Designing an antibody Fv against a tautomerase family protein

The target is a tautomerase family protein. Its site is a mostly helical surface where small nonpolar side chains lie among polar and charged ones.

Target sequence: MPFTRITLRQGYSEAALHQISTLLQQALVAEFDVPEHDCFQVIEMLPAGQRVFDRHYLSGGRSDNFVLFQVTAGRPRTRQQKQRFYHSLCTTLQAEMAIDPDDVMIIIQFNSTEEWSFSGGRMLAQEEL

Starting Fv: VH: EVQLLESGGGLVQPGGSLRLSCAASGFDIDVIAMSWVRQAPGKGLEWVSAIYFNEDDTYYADSVKGRFTISRDNSKNTLYLQMNSLRAEDTAVYYCAKLGVYESYWGQGTLVTVSS VL: DIQMTQSPSSLSASVGDRVTITCRASQSVYSLFNWYQQKPGKAPKLLIYAADRLASGVPSRFSGSGSGTDFTLTISSLQPEDFATYYCQQFDGNYRWTFGQGTKVEIK

A model of the two together, with the target as the first chain:
Amino acid sequence: MPFTRITLRQGYSEAALHQISTLLQQALVAEFDVPEHDCFQVIEMLPAGQRVFDRHYLSGGRSDNFVLFQVTAGRPRTRQQKQRFYHSLCTTLQAEMAIDPDDVMIIIQFNSTEEWSFSGGRMLAQEEL
Amino acid sequence: EVQLLESGGGLVQPGGSLRLSCAASGFDIDVIAMSWVRQAPGKGLEWVSAIYFNEDDTYYADSVKGRFTISRDNSKNTLYLQMNSLRAEDTAVYYCAKLGVYESYWGQGTLVTVSS
Amino acid sequence: DIQMTQSPSSLSASVGDRVTITCRASQSVYSLFNWYQQKPGKAPKLLIYAADRLASGVPSRFSGSGSGTDFTLTISSLQPEDFATYYCQQFDGNYRWTFGQGTKVEIK
Repeated sequence: MPFTRITLRQGYSEAALHQISTLLQQALVAEFDVPEHDCFQVIEMLPAGQRVFDRHYLSGGRSDNFVLFQVTAGRPRTRQQKQRFYHSLCTTLQAEMAIDPDDVMIIIQFNSTEEWSFSGGRMLAQEEL
Repeated sequence: EVQLLESGGGLVQPGGSLRLSCAASGFDIDVIAMSWVRQAPGKGLEWVSAIYFNEDDTYYADSVKGRFTISRDNSKNTLYLQMNSLRAEDTAVYYCAKLGVYESYWGQGTLVTVSS
Repeated sequence: DIQMTQSPSSLSASVGDRVTITCRASQSVYSLFNWYQQKPGKAPKLLIYAADRLASGVPSRFSGSGSGTDFTLTISSLQPEDFATYYCQQFDGNYRWTFGQGTKVEIK
């Protein structure tokens, strides 16, 4: 059920974007108990003038490779799950794609089923998620 | 299906050169890190080298730095290891590997023997 | 460079035994810590990732624990197919992978 907006620089190939998407999904499955095929992502490559960010605020130094992950999820996760998710996503991006952890910013927003309509104008059903 | 197939191993004399190849299928090697890992007969695993998304991002174990060069040909989806100034201690099975966090993929290995 | 030292270097055990292997890093392992299994003539296979998570298809008799510099692999009831060599592995932030020297588990 999570939805993620990924914002990053221009210059990634379609295959590279797919790999970033795959690594994000693996982290969500492993750390947030997301079903393997529950995948909703929007990936936006933006020009340098359309991404404004501080280079040093709570970072060892951001480059033009700055990547923002905005995750919305329909049920809360524990502190430990969130800590593991941040660590796993950053480490995976570094180890597999050489994306610097100092360039990775993650924001998570939790809501409930009432804030979701997947289709048909219907509010998501009363099951706990 | 992900597959990695190494080739190019063989017998070579000390001081010689050899080029290993690894044909990848089921994924694109140009978007992830690829590694070479070796194992001398009866010995443990030793990471040798890695190449990342940017071809200028190459890394080597100290034991091979300056003698080995990792590269790739993205049009052939193939990883290479150029081994120069070979020594007896370079004798090993050489594996092509995608070393990941949640998964790893390994080839079958190719034997390089450096002997006079 | 982070060095990885496994103990013991080899051990003999019987089917059904509980086996414990340790790995000590020369510095805290901050990024990634994994365990691999290798059978003779075969490529290594990922067994445990993130210190304590089972890789896909790995039986539940395997478990991992530890953090910082000290890590443990446990086989709760050794099976015939578990006779192999086990390696710890880490990734550091300098884009280097390091393996331990290995622990050979043999039939007693």

Numbering runs sequentially along each chain, without an antibody numbering scheme. Heavy-chain and light-chain residues belong to the binder. Every structure and outcome here is a model's prediction, with nothing measured in a lab. Each candidate is compared with the parent sequence, the best design so far, and its swaps carry forward only if it comes out ahead.

Problem: Does light-chain F91->M/G93->A, in CDR-L3, hurt predicted binding?

Solution: Yes, it hurts. M91 lies against target Q94 and A95 as F91 does, and A93, like the glycine, only grazes target Q94. New contacts even appear elsewhere, so the contacts do not explain the decline.

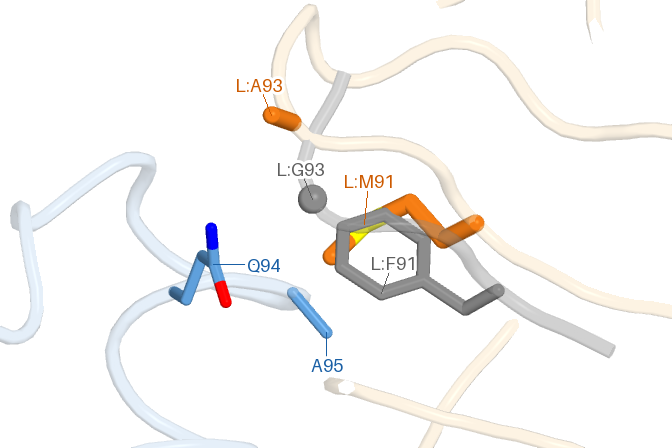
Light-chain F91->M/G93->A near target Q94 and A95, with old side chains gray, new ones orange and target residues blue. The close-ups each come from a single predicted structure, whose polar contacts are dashed; the text follows the consensus of the predictions, so the two can differ.

Problem: Before I order heavy-chain I32->E (CDR-H1) with light-chain Y95->D (CDR-L3), tell me: does the pair hurt predicted binding?

Solution: Yes, predicted binding suffers. Heavy-chain E32 trades packing against target Q19 for a hydrogen bond, but brings negative charge near target E96. Light-chain D95 gives up the tyrosine's packing against target Q94 and A98. Either repulsion or lost packing could be responsible.

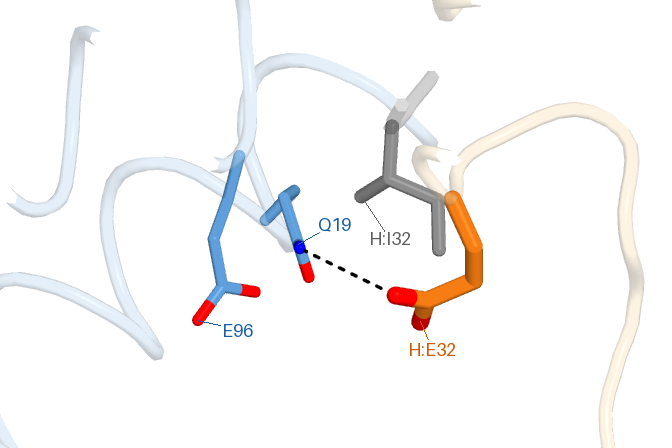
Heavy-chain I32->E with target Q19 and E96.

Problem: Tell me whether heavy-chain V101->S/Y102->H, in CDR-H3, leaves predicted binding better or worse.

Solution: Neither; it looks about equal. S101 keeps the contact with target T92 and the hydrogen bond to target E96, which uses the binder's backbone. H102 loses the tyrosine's contacts with target A27, A30 and S88, but rests against target Q26 and hydrogen-bonds to it, perhaps compensating. The parent sequence stays.

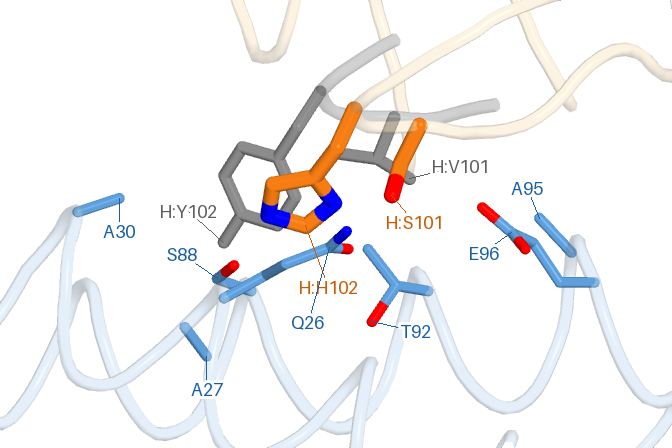
Heavy-chain V101->S/Y102->H with target Q26, A27, A30, S88, T92 and E96.

Problem: Does heavy-chain D28->Q (CDR-H1) with light-chain D52->E (CDR-L2) hurt predicted binding?

Solution: No, it is essentially unchanged, and neither swap is kept. Heavy-chain position 28 only skims target A15 either way, and light-chain E52 preserves the negative charge and the salt bridge to target R84. The salt bridge from heavy-chain K98 to target E96 disappears without an evident net cost.

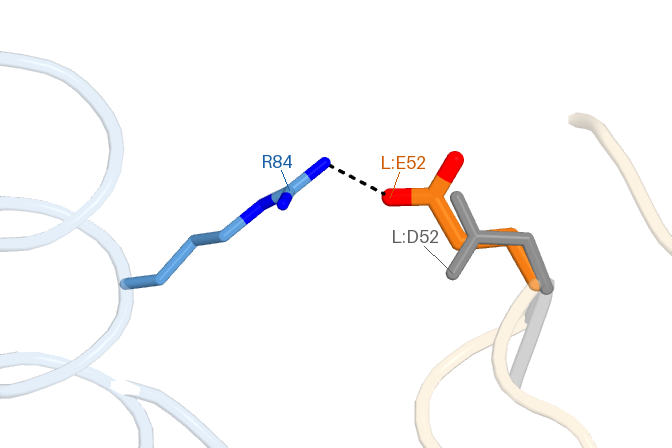
Light-chain D52->E with target R84.

Problem: Before heavy-chain F53->W/Y102->F, in CDR-H2 and CDR-H3, goes on the order sheet, does it hurt predicted binding?

Solution: No, it actually helps in the model, and this candidate becomes the parent sequence. F53 hardly reaches the target, whereas the larger W53 settles against target Y12 and M97 and hydrogen-bonds to the M97 backbone. F102 gives up the tyrosine's hydrogen bond to target S88, keeps its packing against target Q26, A27 and A30, and adds T92. Broader aromatic contact plausibly helps, though the swaps' shares cannot be separated.

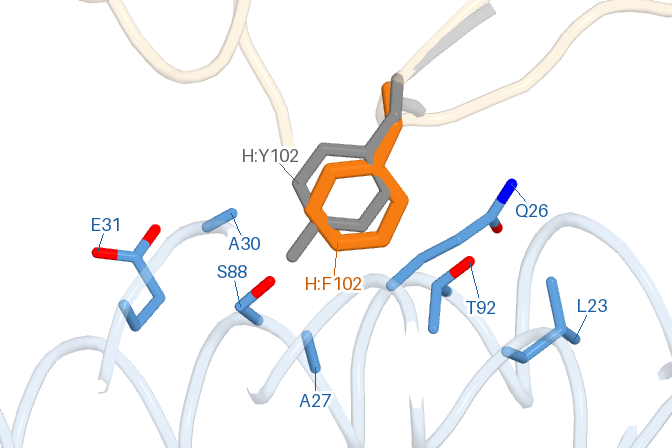
Heavy-chain Y102->F with target Q26, A27, A30, S88 and T92.

Problem: Is predicted binding better or worse with heavy-chain E103->R (CDR-H3) and light-chain G93->S (CDR-L3)?

Solution: Worse. Heavy-chain E103 only brushes target Q26, and R103 makes no lasting contact. Light-chain position 93 stays marginal to target Q94. These contacts explain little, though the charge reversal or the loss of glycine's flexibility may matter.

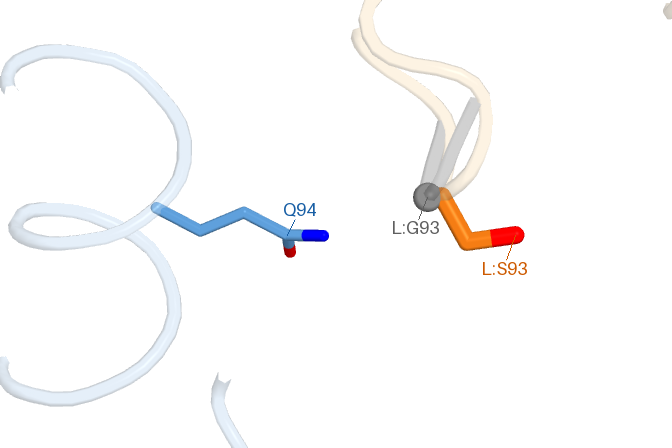
Light-chain G93->S with target Q94.

Problem: Does heavy-chain I32->D (CDR-H1) with light-chain S31->I (CDR-L1) hurt predicted binding?

Solution: Yes, it does. Light-chain I31 retains the backbone hydrogen bond to target H87 and adds packing against target T91. Heavy-chain D32, like the earlier glutamate, replaces packing against target Q19 with a hydrogen bond and sits near target E96. An acid here looks unfavorable, although neither acid is tested alone.

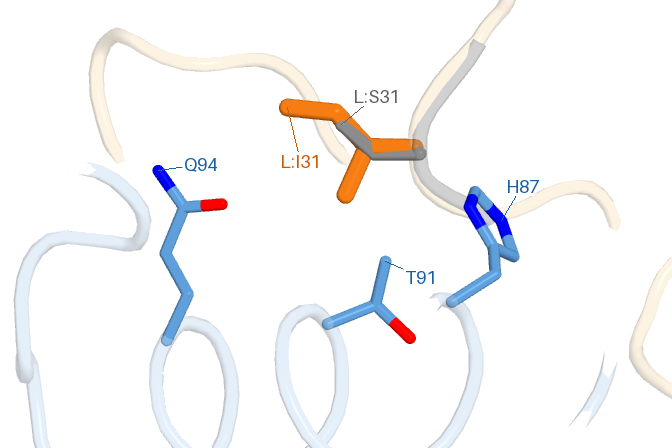
Light-chain S31->I with target H87, T91 and Q94.

Problem: Before I order light-chain S31->E/F91->L, in CDR-L1 and CDR-L3, tell me: does it hurt predicted binding?

Solution: Yes, predicted binding suffers badly. Locally little changes: light-chain E31 keeps the backbone hydrogen bond to target H87, and L91 still meets target Q94 and A95. Farther away, heavy-chain F102 loses target A27 and A30 while heavy-chain W53 gains target A16, which suggests a shift in how the Fv sits.

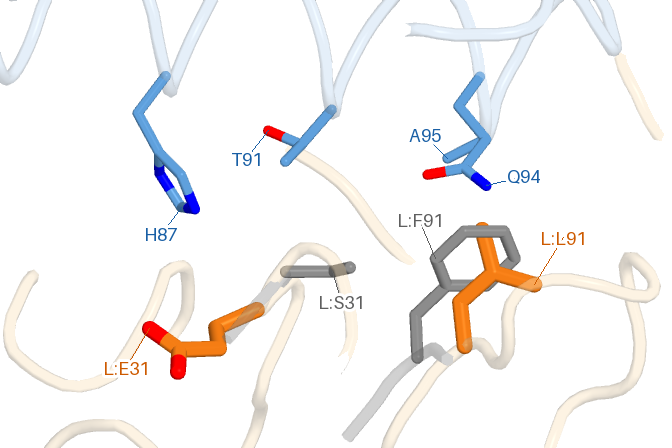
Light-chain S31->E/F91->L with target H87, T91, Q94 and A95.

Problem: Tell me whether heavy-chain F102->I (CDR-H3) with light-chain Y95->H (CDR-L3) leaves predicted binding better or worse.

Solution: Worse. Heavy-chain F102 spans target Q26, A27, A30 and T92, while I102 reaches only Q26. Light-chain H95 holds on to target A98 but lets go of Q94. Lost packing probably outweighs a new hydrogen bond from the light-chain G93 backbone to target Q94.

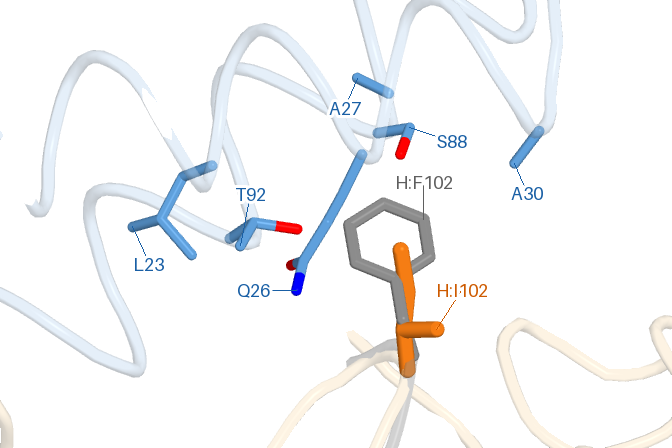
Heavy-chain F102->I with target Q26, A27, A30 and T92.

Problem: Does light-chain R53->H/W97->V, in CDR-L2 and CDR-L3, hurt predicted binding?

Solution: Yes, it hurts. The shorter, mostly neutral H53 loses the arginine's salt bridge to target E31, and V97 no longer reaches target A95 as the tryptophan does. Light-chain Y30 also loses its hydrogen bond to target H87, and light-chain F91 its contact with target Q94. Removing the arginine's positive charge from beside target R84 apparently cannot offset this.

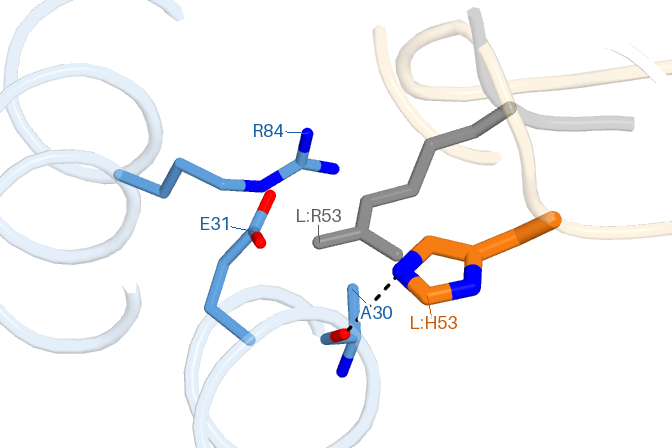
Light-chain R53->H with target A30, E31 and R84.

Problem: Before heavy-chain V31->N (CDR-H1) with light-chain R53->S (CDR-L2) goes on the order sheet, does it hurt predicted binding?

Solution: Yes, predicted binding drops. Heavy-chain N31 stays against target A15 but exchanges A16 for Q19. Light-chain S53 hydrogen-bonds to target R84 and gives up the salt bridge to target E31, possibly a poor trade. Light-chain L32 also slips off target T91.

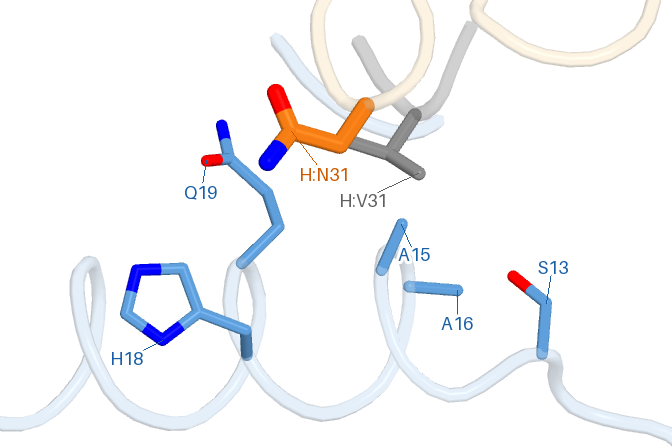
Heavy-chain V31->N with target A15, A16 and Q19.

Problem: Is predicted binding better or worse with heavy-chain D57->R (CDR-H2) and light-chain S31->T (CDR-L1)?

Solution: Neither; it looks about equal, so the parent sequence stays. Heavy-chain R57 hydrogen-bonds to the backbone of target A98, which the aspartate scarcely reaches. Light-chain T31 keeps the backbone hydrogen bond to target H87 and adds contact with target T91. Extra contacts do not guarantee a predicted gain.

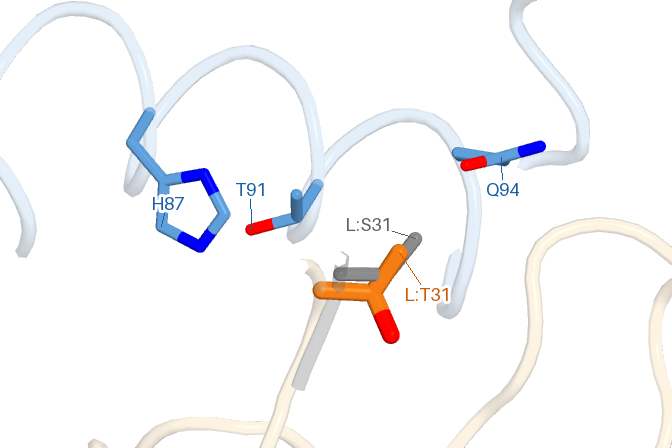
Light-chain S31->T with target H87, T91 and Q94.

Problem: Does heavy-chain Y52->F (CDR-H2) with light-chain F91->M (CDR-L3) hurt predicted binding?

Solution: Yes, severely, and the model cannot place the Fv with confidence, so the new contacts are unknown. In the parent sequence, heavy-chain Y52 lies along target A95, E96, M97 and A98 and hydrogen-bonds to the A95 backbone. Phenylalanine lacks the hydroxyl for that bond. Light-chain F91->M costs less in its earlier pairing, which points toward the hydroxyl, but the partner swap and parent differ there.

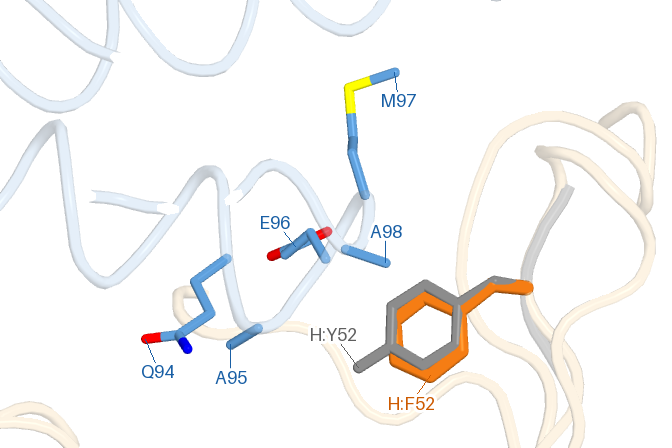
Heavy-chain Y52->F with target Q94, A95, E96, M97 and A98.

Problem: Before I order light-chain S31->R/Y95->I, in CDR-L1 and CDR-L3, tell me: does it hurt predicted binding?

Solution: Yes, the predicted loss is large. R31 loses the backbone hydrogen bond to target H87 and places positive charge near target R84, while I95 keeps target Q94 but loses A98. Heavy-chain A33 also loses its backbone hydrogen bond and packing with target E96, and heavy-chain F102 leaves target A27. Repulsion may help unsettle the wider interface.

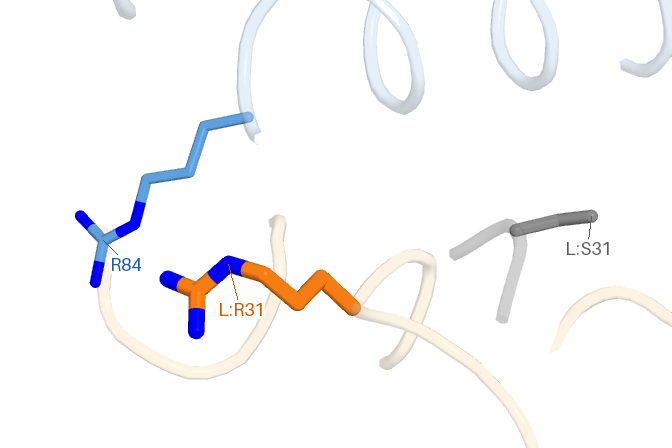
Light-chain S31->R near target R84, with the parent binder overlaid on the new pose.

Problem: Tell me whether light-chain S31->G/L32->Q, in CDR-L1, leaves predicted binding better or worse.

Solution: Better, and this candidate becomes the parent sequence. G31 keeps the backbone hydrogen bond to target H87, which needs no side chain. Q32 lies against target T91 as the leucine does, and its amide adds a hydrogen bond to that polar residue. The light-chain G93 backbone bonds to target Q94, while heavy-chain F102 loses target A30 and light-chain W97 loses target A95. The bond to T91 and a more flexible loop may both contribute.

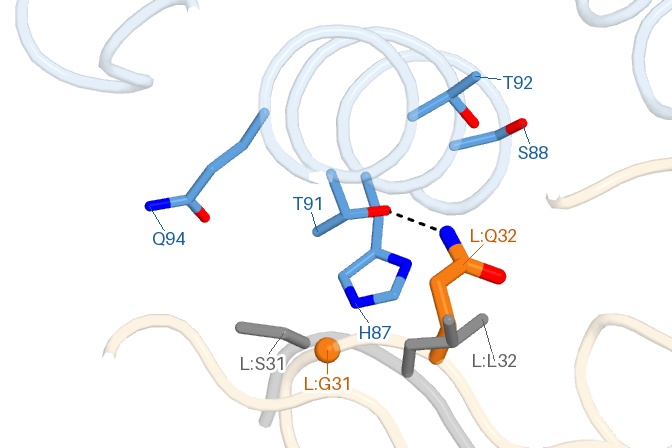
Light-chain S31->G/L32->Q with target H87, T91 and Q94.

Problem: Does light-chain Q32->T/R53->K, in CDR-L1 and CDR-L2, hurt predicted binding?

Solution: Yes, it hurts. K53 reproduces the arginine's salt bridge to target E31 and hydrogen bond to the target A30 backbone. The shorter T32 still touches target T91 but loses the hydrogen bond. That is the clearest loss, though the lysine may share responsibility.

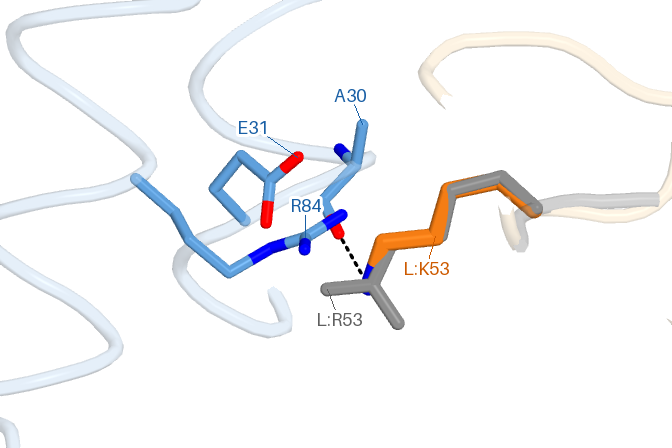
Light-chain R53->K with target A30, E31 and R84.

Problem: Before light-chain G31->N/R53->Y, in CDR-L1 and CDR-L2, goes on the order sheet, does it hurt predicted binding?

Solution: Yes, predicted binding falls sharply. N31 touches target H87 but loses the backbone hydrogen bond, and light-chain G93 loses its bond to target Q94. Y53 lies against target A30, E31 and R84 and hydrogen-bonds to E31 and the A30 backbone, yet cannot form the salt bridge. Added packing seems a poor substitute for these polar links.

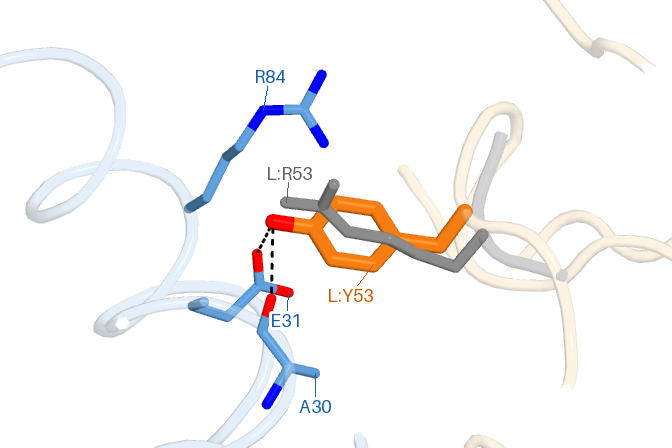
Light-chain R53->Y with target A30, E31 and R84.

The best design carries heavy-chain F53->W/Y102->F and light-chain S31->G/L32->Q. It is predicted to bind far better than the starting Fv, with a confidently modelled interface.

Final Fv: VH: EVQLLESGGGLVQPGGSLRLSCAASGFDIDVIAMSWVRQAPGKGLEWVSAIYWNEDDTYYADSVKGRFTISRDNSKNTLYLQMNSLRAEDTAVYYCAKLGVFESYWGQGTLVTVSS VL: DIQMTQSPSSLSASVGDRVTITCRASQSVYGQFNWYQQKPGKAPKLLIYAADRLASGVPSRFSGSGSGTDFTLTISSLQPEDFATYYCQQFDGNYRWTFGQGTKVEIK

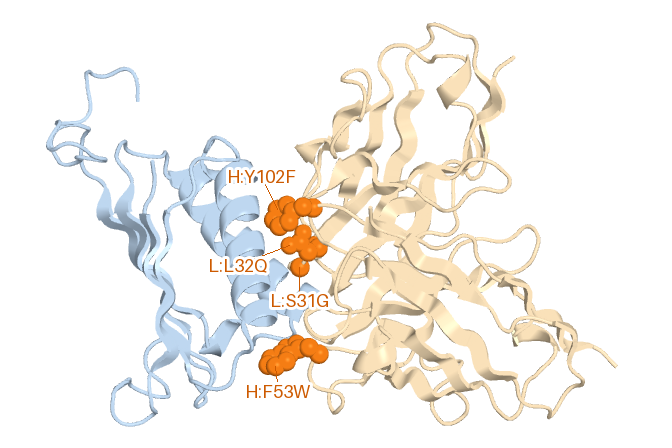
The final complex, with the target pale blue, the binder pale orange and side chains that differ from the start as orange spheres.

Because the swaps come in pairs, preferences at single positions are inferences. The predictions favor aromatic side chains around the target stretch from Q94 to A98: heavy-chain Y52 with its hydroxyl, heavy-chain W53, and light-chain F91 and Y95. Target E96 is held by the backbones of heavy-chain A33 and V101 and by the positive heavy-chain K98. Nonpolar heavy-chain V31 and I32 cover target A15, A16 and Q19, and a ring at heavy-chain 102, phenylalanine in the best design, suits the surface near target Q26.

Along target H87 and T91, the predictions favor a small residue at light-chain 31 that preserves the backbone hydrogen bond, beside a glutamine at 32 that both packs and hydrogen-bonds. They also favor an acid at light-chain 52 facing target R84, arginine at light-chain 53 facing target E31, and glycine at light-chain 93. They argue against acids at heavy-chain 32 near target E96, large or charged residues at light-chain 31, and stripping aromatic rings from the interface.